# A minibinder against a betaproteobacterial heavy metal-binding domain

The target was a heavy metal-binding domain-containing protein from Betaproteobacteria, and the binder was an 85-residue miniprotein.

Target sequence: MLLITTPALPEGLVVKKAWSLVSVTQAIQISRKTVAQSLGGLFTGTNDRDEFKEALRDLAAKAPAQANAITGIQSSSTSQQFANGTFLYLTLIGTPVFYEERKE

Starting binder: SPFPFEVLLLPPGAREPMFFVQIDGGGEASVEYVDANNRSRVLARKQVSAKSEREARRVLKEMLREAAREHPEYAEELEKLIRLL

Here is the predicted structure of the unmutated complex.
């Protein structure tokens, strides 16, 4: 499955079908990661587990079985304070599509 | 300002290896191999100043070609990503 942040597919691919947006939200405890690594739109490996890459896998799993791509992926985040710490909530949204290769 | 761009090639099945290709908001372009346990290996990284989607795609294609030459073990999948950009 292709996951891409742009709303259009790359040159050479044609959308045949599109579905409603899918979304996922993942909670990240800030005390274990720096804010810059959590909020920069990129999650680089400060440990063996990258919550952004896990959120992308979870988003892909919400797509309809016929979909072979999710386009226009956007991320947003918000923080919430609780008695046991501060959590960053990372939300991903995207549009599932079925694409085919264009003739050359 | 740099054009953010992210592409992920995820094969069928949960917890499959993937390639993560991006330009972040600060203009750092990277190509990563990510294993089934989400452990990543950076195959290429450089600072870029792509200002448009077209420039971003061109820069990432060039980086992917360089990474494929330097990492023959990933060349087939990296060449597939070039065709998707």
């Amino acid at each position: 499955m292709l996951l891409i942040t742009t709303p259009a597919l790359p040159e050479g691919l044609v959308v045949k079908k599109a579905w409603s947006l899918v979304s996922v939200t993942q909670a990240i405890q800030i005390s274990r990661k720096t804010v810059a690594q959590s909020l920069g739109g990129l999650f680089t490996g400060t440990n063996d587990r990258d919550e952004f890459k896990e959120a992308l896998r979870d988003l892909a799993a919400k797509a309809p079985a016929q979909a072979n791509a999710i386009t226009g992926i956007q991320s947003s985040s918000t923080s919430q304070q609780f008695a046991n710490g501060t959590f960053l909530y990372l939300t991903l949204i995207g549009t599932p599509v079925f694409y085919e290769e264009r003739k050359e | 300002s740099p054009f953010p761009f992210e592409v992920l090639l995820l094969p069928p099945g949960a917890r499959e290896p993937m390639f993560f290709v991006q330009i972040d908001g600060g203009g750092e372009a990277s190509v990563e191999y990510v294993d089934a346990n989400n452990r990543s290996r950076v195959l290429a990284r450089k600072q870029v100043s792509a200002k448009s989607e077209r420039e971003a795609r061109r820069v990432l294609k060039e980086m992917l070609r360089e990474a494929a030459r330097e990492h023959p073990e990933y060349a087939e999948e990296l060449e597939k990503l070039i065709r998707l950009l």

The site comprised the target's N-terminal strand and adjoining loop (M1 to T6), together with a helix face bearing nonpolar F52 and L56 and charged K53, E54 and R57. The binder's first strand paired with the target's through backbone hydrogen bonds, while its other strands met the helix. All structures and outcomes described here were computed, and none was measured. Each mutant was compared with the reference, meaning the best design up to that point. Replaced residues always belong to the binder.

## The paired strand and the helix face

L8->F was predicted to make the binder no more or less sticky toward the target. Like leucine, phenylalanine on this first-strand site lay against target L3 and L56 and kept the backbone hydrogen bond with L3. The larger ring found no new partner, and leucine was retained.

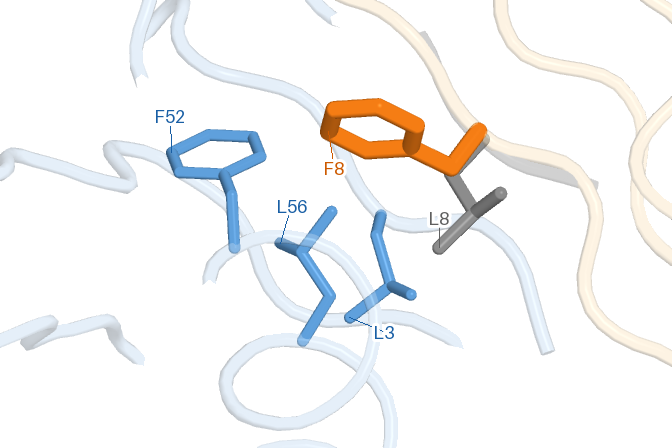
L8->F beside target L3, F52 and L56, with the old side chain gray, the new one orange and target residues blue. Dashes in these pictures mark polar contacts in a single prediction; the text counts only contacts that most of the models share.

After L8->V, A14->E and F20->Y together, the binder showed a predicted gain in affinity. V8 kept its contacts with target L3 but no longer reached L56. On the second strand, Y20 added L56 to the contacts phenylalanine had made with target F52 and K53. Loop position 14 had no steady partner before or after. No single replacement could be credited, and all three entered the reference.

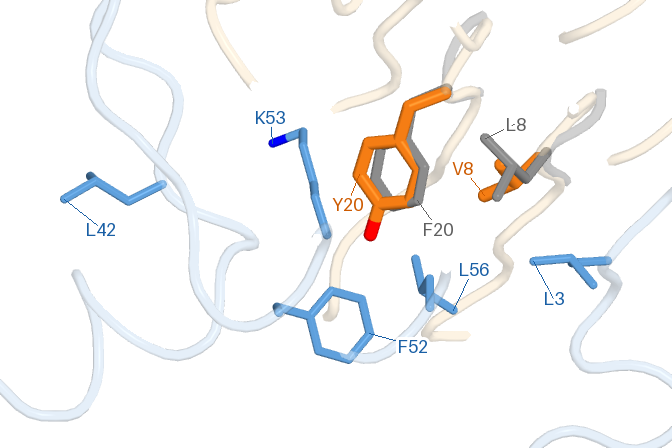
F20->Y and L8->V with target L3, L42, F52, K53 and L56.

Predicted binding after Y20->R was far weaker, and the replacement was discarded. Tyrosine had rested on target F52, K53 and L56, whereas the mutant could not be placed on the target with confidence. A positive charge beside K53 and two nonpolar residues was plausibly unfavorable.

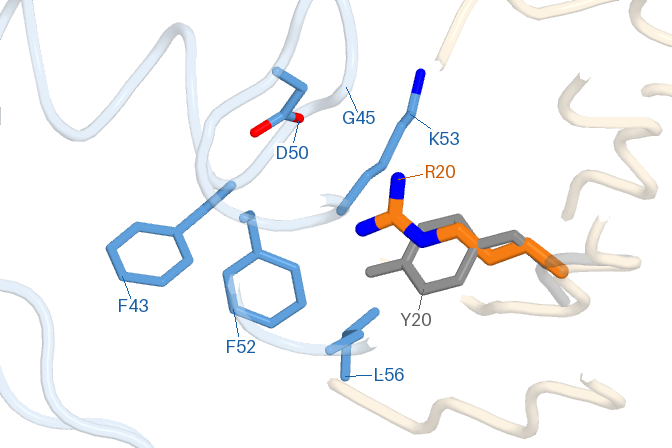
Y20->R with target D50, F52, K53 and L56.

Against the reference, Q22->E, D35->N and R39->F were predicted to give a far poorer binder and were not kept. Q22, on the second strand, had lacked a steady partner. The backbone of third-strand D35 had hydrogen-bonded to target R57, and fourth-strand R39 had only grazed target D48. With no reliable model of the complex, the loss could not be traced to any one change.

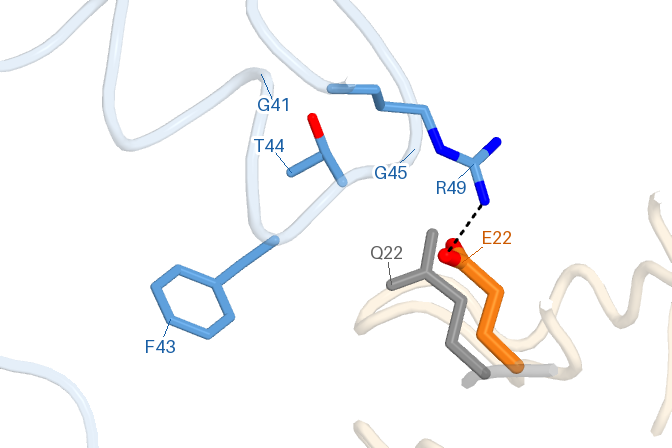
Q22->E with target F43, T44, G45 and R49.

The E6->M mutant compared favorably with the reference in predicted affinity and succeeded it. Glutamate on the first strand had touched target T5 and F52, with backbone hydrogen bonds to T5. Methionine preserved these contacts and also reached target L56 and I73. A long, flexible, uncharged side chain probably suited this nonpolar patch better than a carboxylate, which is costly to withdraw from water.

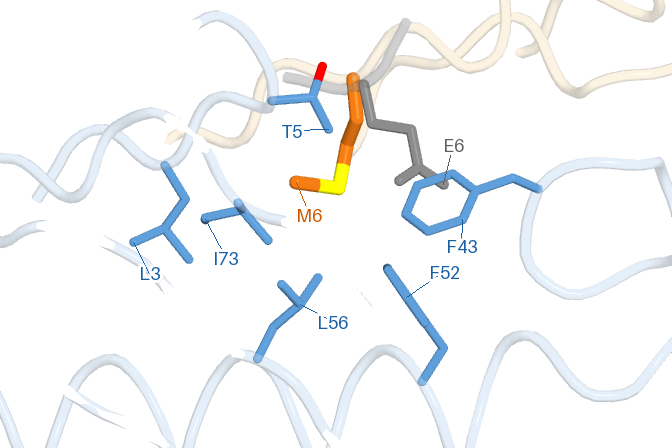
E6->M with target L3, T5, F43, F52, L56 and I73.

## The margins of the site

For E14->A, the predicted outcome was no change in affinity, so glutamate stayed. Neither residue engaged the target steadily from this loop. The reversion suggested that the earlier triple mutant owed its gain to position 8, position 20 or both.

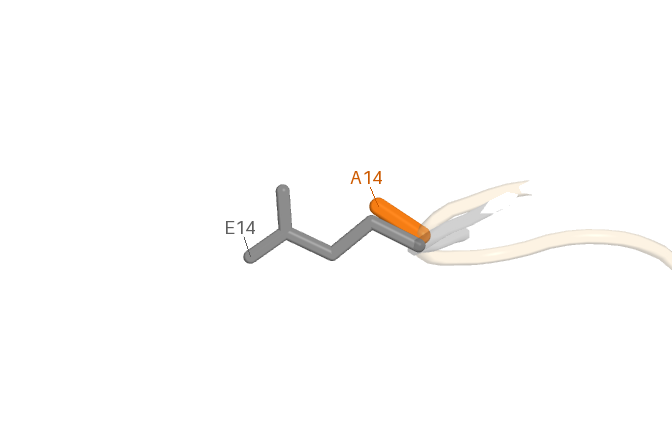
E14->A, with no target residue near enough to be drawn.

L9->F left the modelled binder about as sticky as before and was not adopted. Although it lay on the paired strand, this position only brushed target M1 with either side chain, so the ring apparently had little to cover.

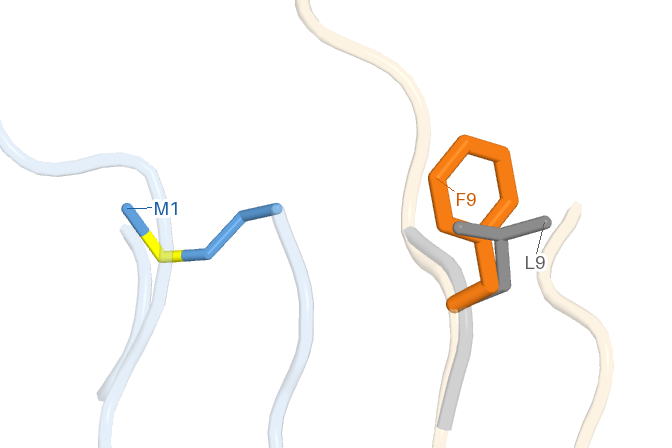
L9->F beside target M1.

After D24->E, V34->I and L85->F, the binder showed a predicted loss in affinity, and the reference stood. On the second strand, E24 just reached target T44, where aspartate had had no steady partner. Third-strand I34 lay on target K53 as valine had, and terminal F85 gave up leucine's faint contact with target P10. Binder Y20 also lost its contact with K53, and binder E32 its salt bridge to that lysine. Disturbance around K53 may explain the loss, though no replacement was isolated.

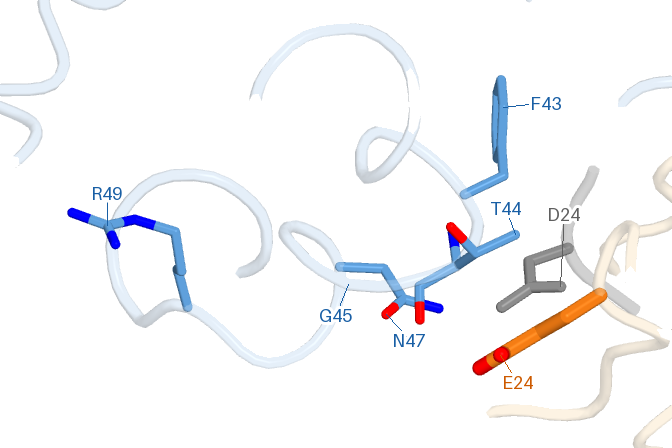
D24->E with target F43, T44, N47 and R49.

## Around the target's K53 and R57

Binding after N38->I was computed to be weaker, so asparagine remained on the fourth strand. It had hydrogen-bonded to target R57, whereas isoleucine merely packed against target D50, K53, E54 and R57. Binder E16 and M18 also lost their contacts with R57. Broader contact evidently did not compensate for placing a hydrocarbon among charged groups that need polar partners.

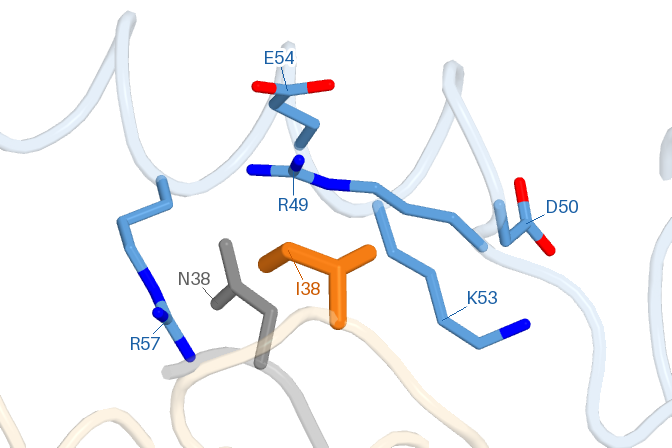
N38->I with target R49, D50, K53, E54 and R57.

M18->F was predicted to yield a better binder and became part of the reference. Both side chains lay against target K53 and R57 from the second strand. An aromatic face can cover the aliphatic stems of lysine and arginine and attract their positive charges, which may account for the gain. Nearby packing also shifted, with binder M6 gaining target L3 and I4 while losing F52.

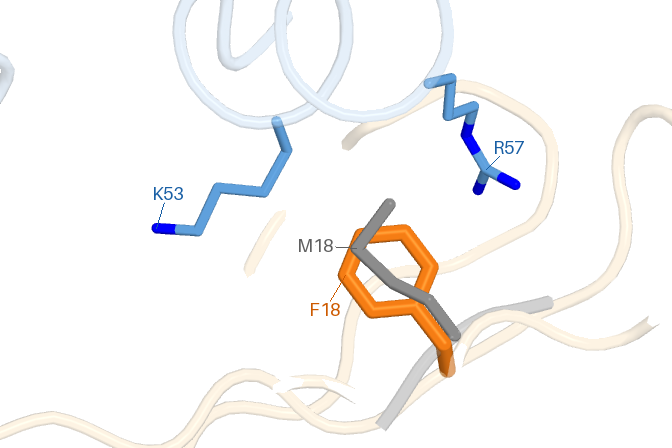
M18->F with target K53 and R57.

The Y20->A mutant was equivalent to the reference in predicted affinity and was set aside. Alanine gave up tyrosine's packing on target F52 and L56 and scarcely reached K53. Binder M6 regained F52, perhaps in compensation. Despite its central location, the ring appeared dispensable in this background.

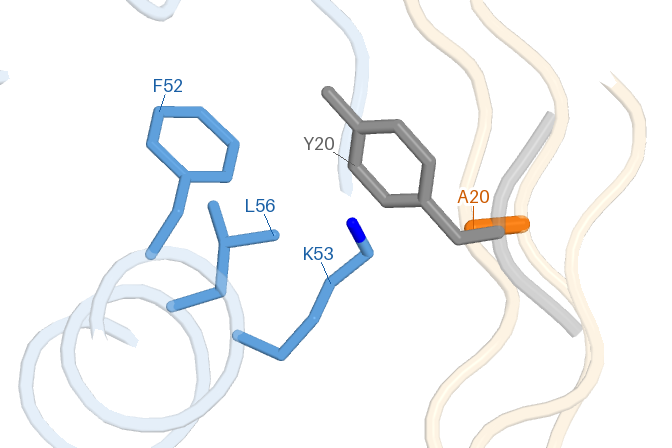
Y20->A with target F52, K53 and L56.

## The binder's first and second strands

For M6->V, the prediction was a loss of affinity, and methionine was kept. Valine preserved the backbone hydrogen bonds and packing with target T5 and picked up target F43, but lost L3, I4 and L56. Nonpolar character alone thus seemed insufficient, and methionine's reach probably mattered too.

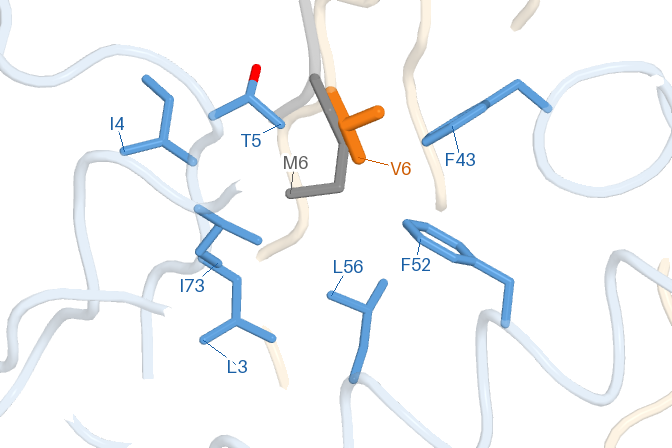
M6->V with target L3, I4, T5, F43, F52, L56 and I73.

D24->N made the binder neither more nor less sticky in the model and was not carried forward. Neither side chain had a steady partner on the target, consistent with the charge here being unimportant.

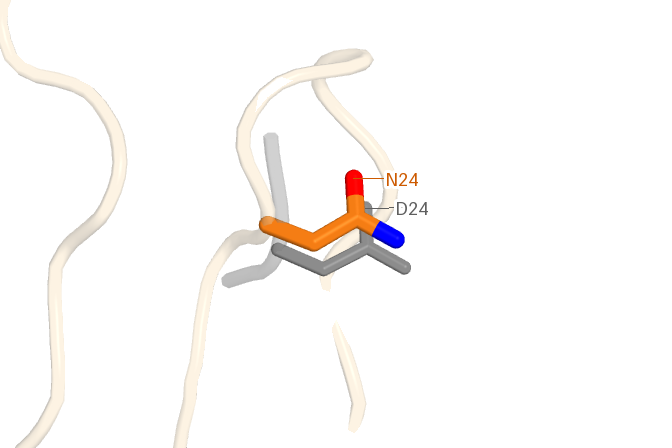
D24->N, with no target residue near enough to be drawn.

## The helix face and its surroundings

After E14->A, N38->G and E77->D, predicted affinity fell below that of the reference, which was retained. N38 had packed on target E54 and R57 and hydrogen-bonded to R57 and the D50 backbone, while glycine only skimmed D50. The binder shifted on the target, and its E16 and F18 lost R57, although the backbone of A14 gained a hydrogen bond to it. Position 77, in the second helix, remained without a steady partner. Since E14->A had earlier been neutral, N38->G was the likeliest cause, though it was not tested alone.

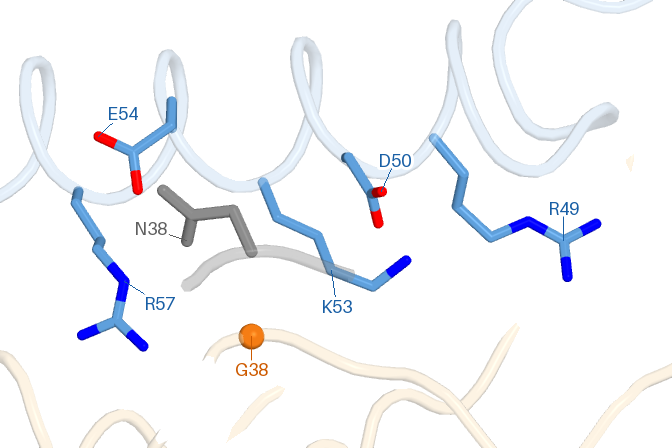
N38->G with target R49, D50, K53, E54 and R57.

Predicted binding after Y20->I was about the same, and tyrosine stayed. Isoleucine touched target F52, K53 and L56 only lightly, and the binder settled into a shifted position. Binder M6 and V8 lost packing on the target's strand, while binder Q22 and N38 gained hydrogen bonds to target N47 and D50, respectively, possibly offsetting the loss.

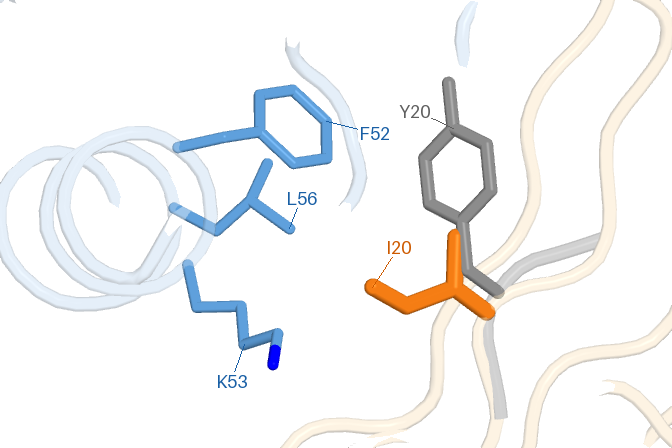
Y20->I with target F52, K53 and L56.

Against the reference, Y20->H was predicted to leave the binder essentially unchanged, and it was not adopted. The smaller ring kept target F52 and K53 but fell short of L56. Position 20 therefore appeared to accept side chains of varied size and polarity, provided they were largely uncharged.

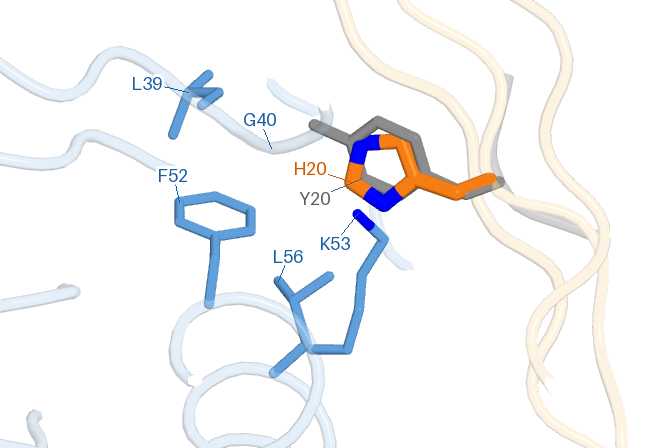
Y20->H with target F52, K53 and L56.

The mutant carrying Y20->D, L84->M and L85->I was far worse than the reference in predicted affinity and was dropped. D20 formed a salt bridge with target K53 but lost F52 and L56. At the end of the second helix, M84 packed on target L2, which leucine had only grazed, and I85 touched target P10 as faintly as its predecessor. Because alanine had shed the same nonpolar contacts without penalty, the charge of D20 was the chief suspect, although the other replacements could not be excluded.

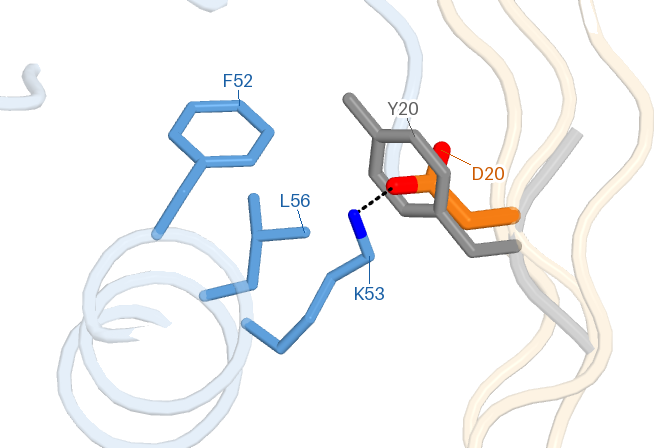
Y20->D with target F52, K53 and L56.

## The ends of the sheet and the binder's C-terminus

For F5->T, E32->S and L84->I together, the predicted outcome was reduced affinity, and none was kept. At the start of the first strand, T5 traded phenylalanine's packing on target T6 for hydrogen bonds to target T5. On the third strand, S32 lost glutamate's salt bridge with target K53, along with its unfavorable proximity to target D50. I84 packed on target L2. The lost ring or salt bridge could each have contributed, but their effects were not separated.

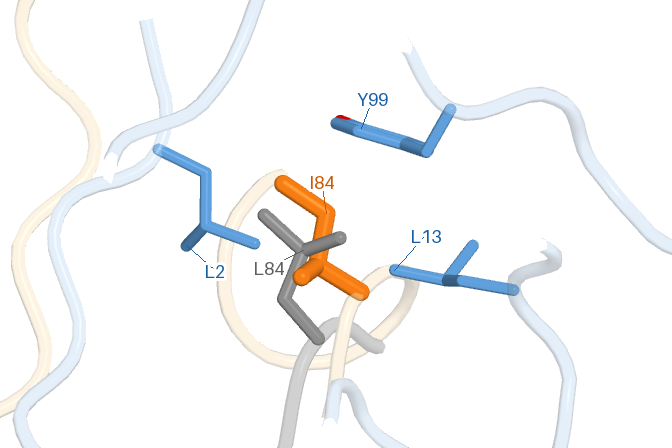
L84->I with target L2, L13 and Y99.

N37->H rendered the binder no more or less sticky in the prediction, so asparagine remained. This loop residue had only brushed target R49, and histidine had no steady partner, suggesting that little depended on the position.

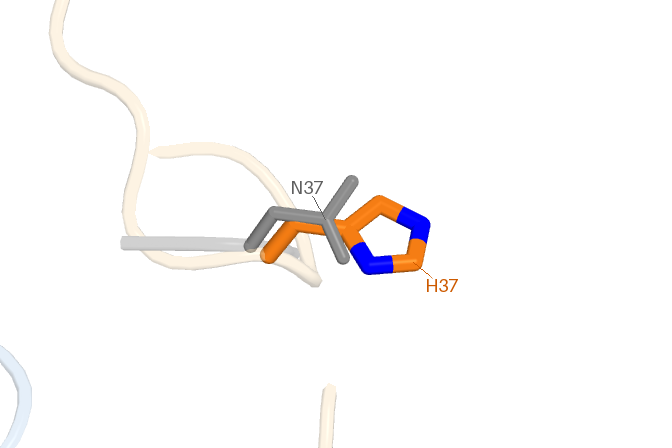
N37->H, with no target residue near enough to be drawn.

## The complex as a whole

The best design was the reference established by M18->F, which also carried E6->M, L8->V, A14->E and F20->Y. It was predicted to bind far better than the starting design, and its interface was modelled with confidence.

Final binder: SPFPFMVVLLPPGEREPFFYVQIDGGGEASVEYVDANNRSRVLARKQVSAKSEREARRVLKEMLREAAREHPEYAEELEKLIRLL

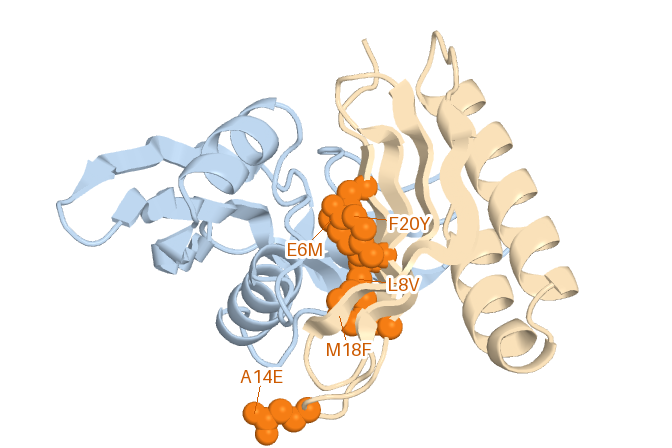
The whole final complex, with the target pale blue, the binder pale orange and side chains that differ from the start shown as orange spheres.

The predictions favored a binder that paired its backbone with target M1, L3 and T5 through positions 10, 8 and 6, while covering the neighboring helix. Position 6 was best served by a long nonpolar side chain reaching target L56, with methionine preferred to glutamate or valine. Position 18 favored an aromatic ring over target K53 and R57, and position 38 an asparagine able to hydrogen-bond to R57. Position 8 accommodated several nonpolar residues. F5 and the salt bridge from E32 to target K53 seemed worth preserving, though the evidence came only from combined replacements.

Position 20 tolerated tyrosine, histidine, isoleucine and alanine, and the single replacements tried at positions 9, 14, 24 and 37 made little difference. The predictions argued against arginine, and probably aspartate, at position 20, against a short or acidic side chain at position 6, and against giving up the polar side chain at position 38.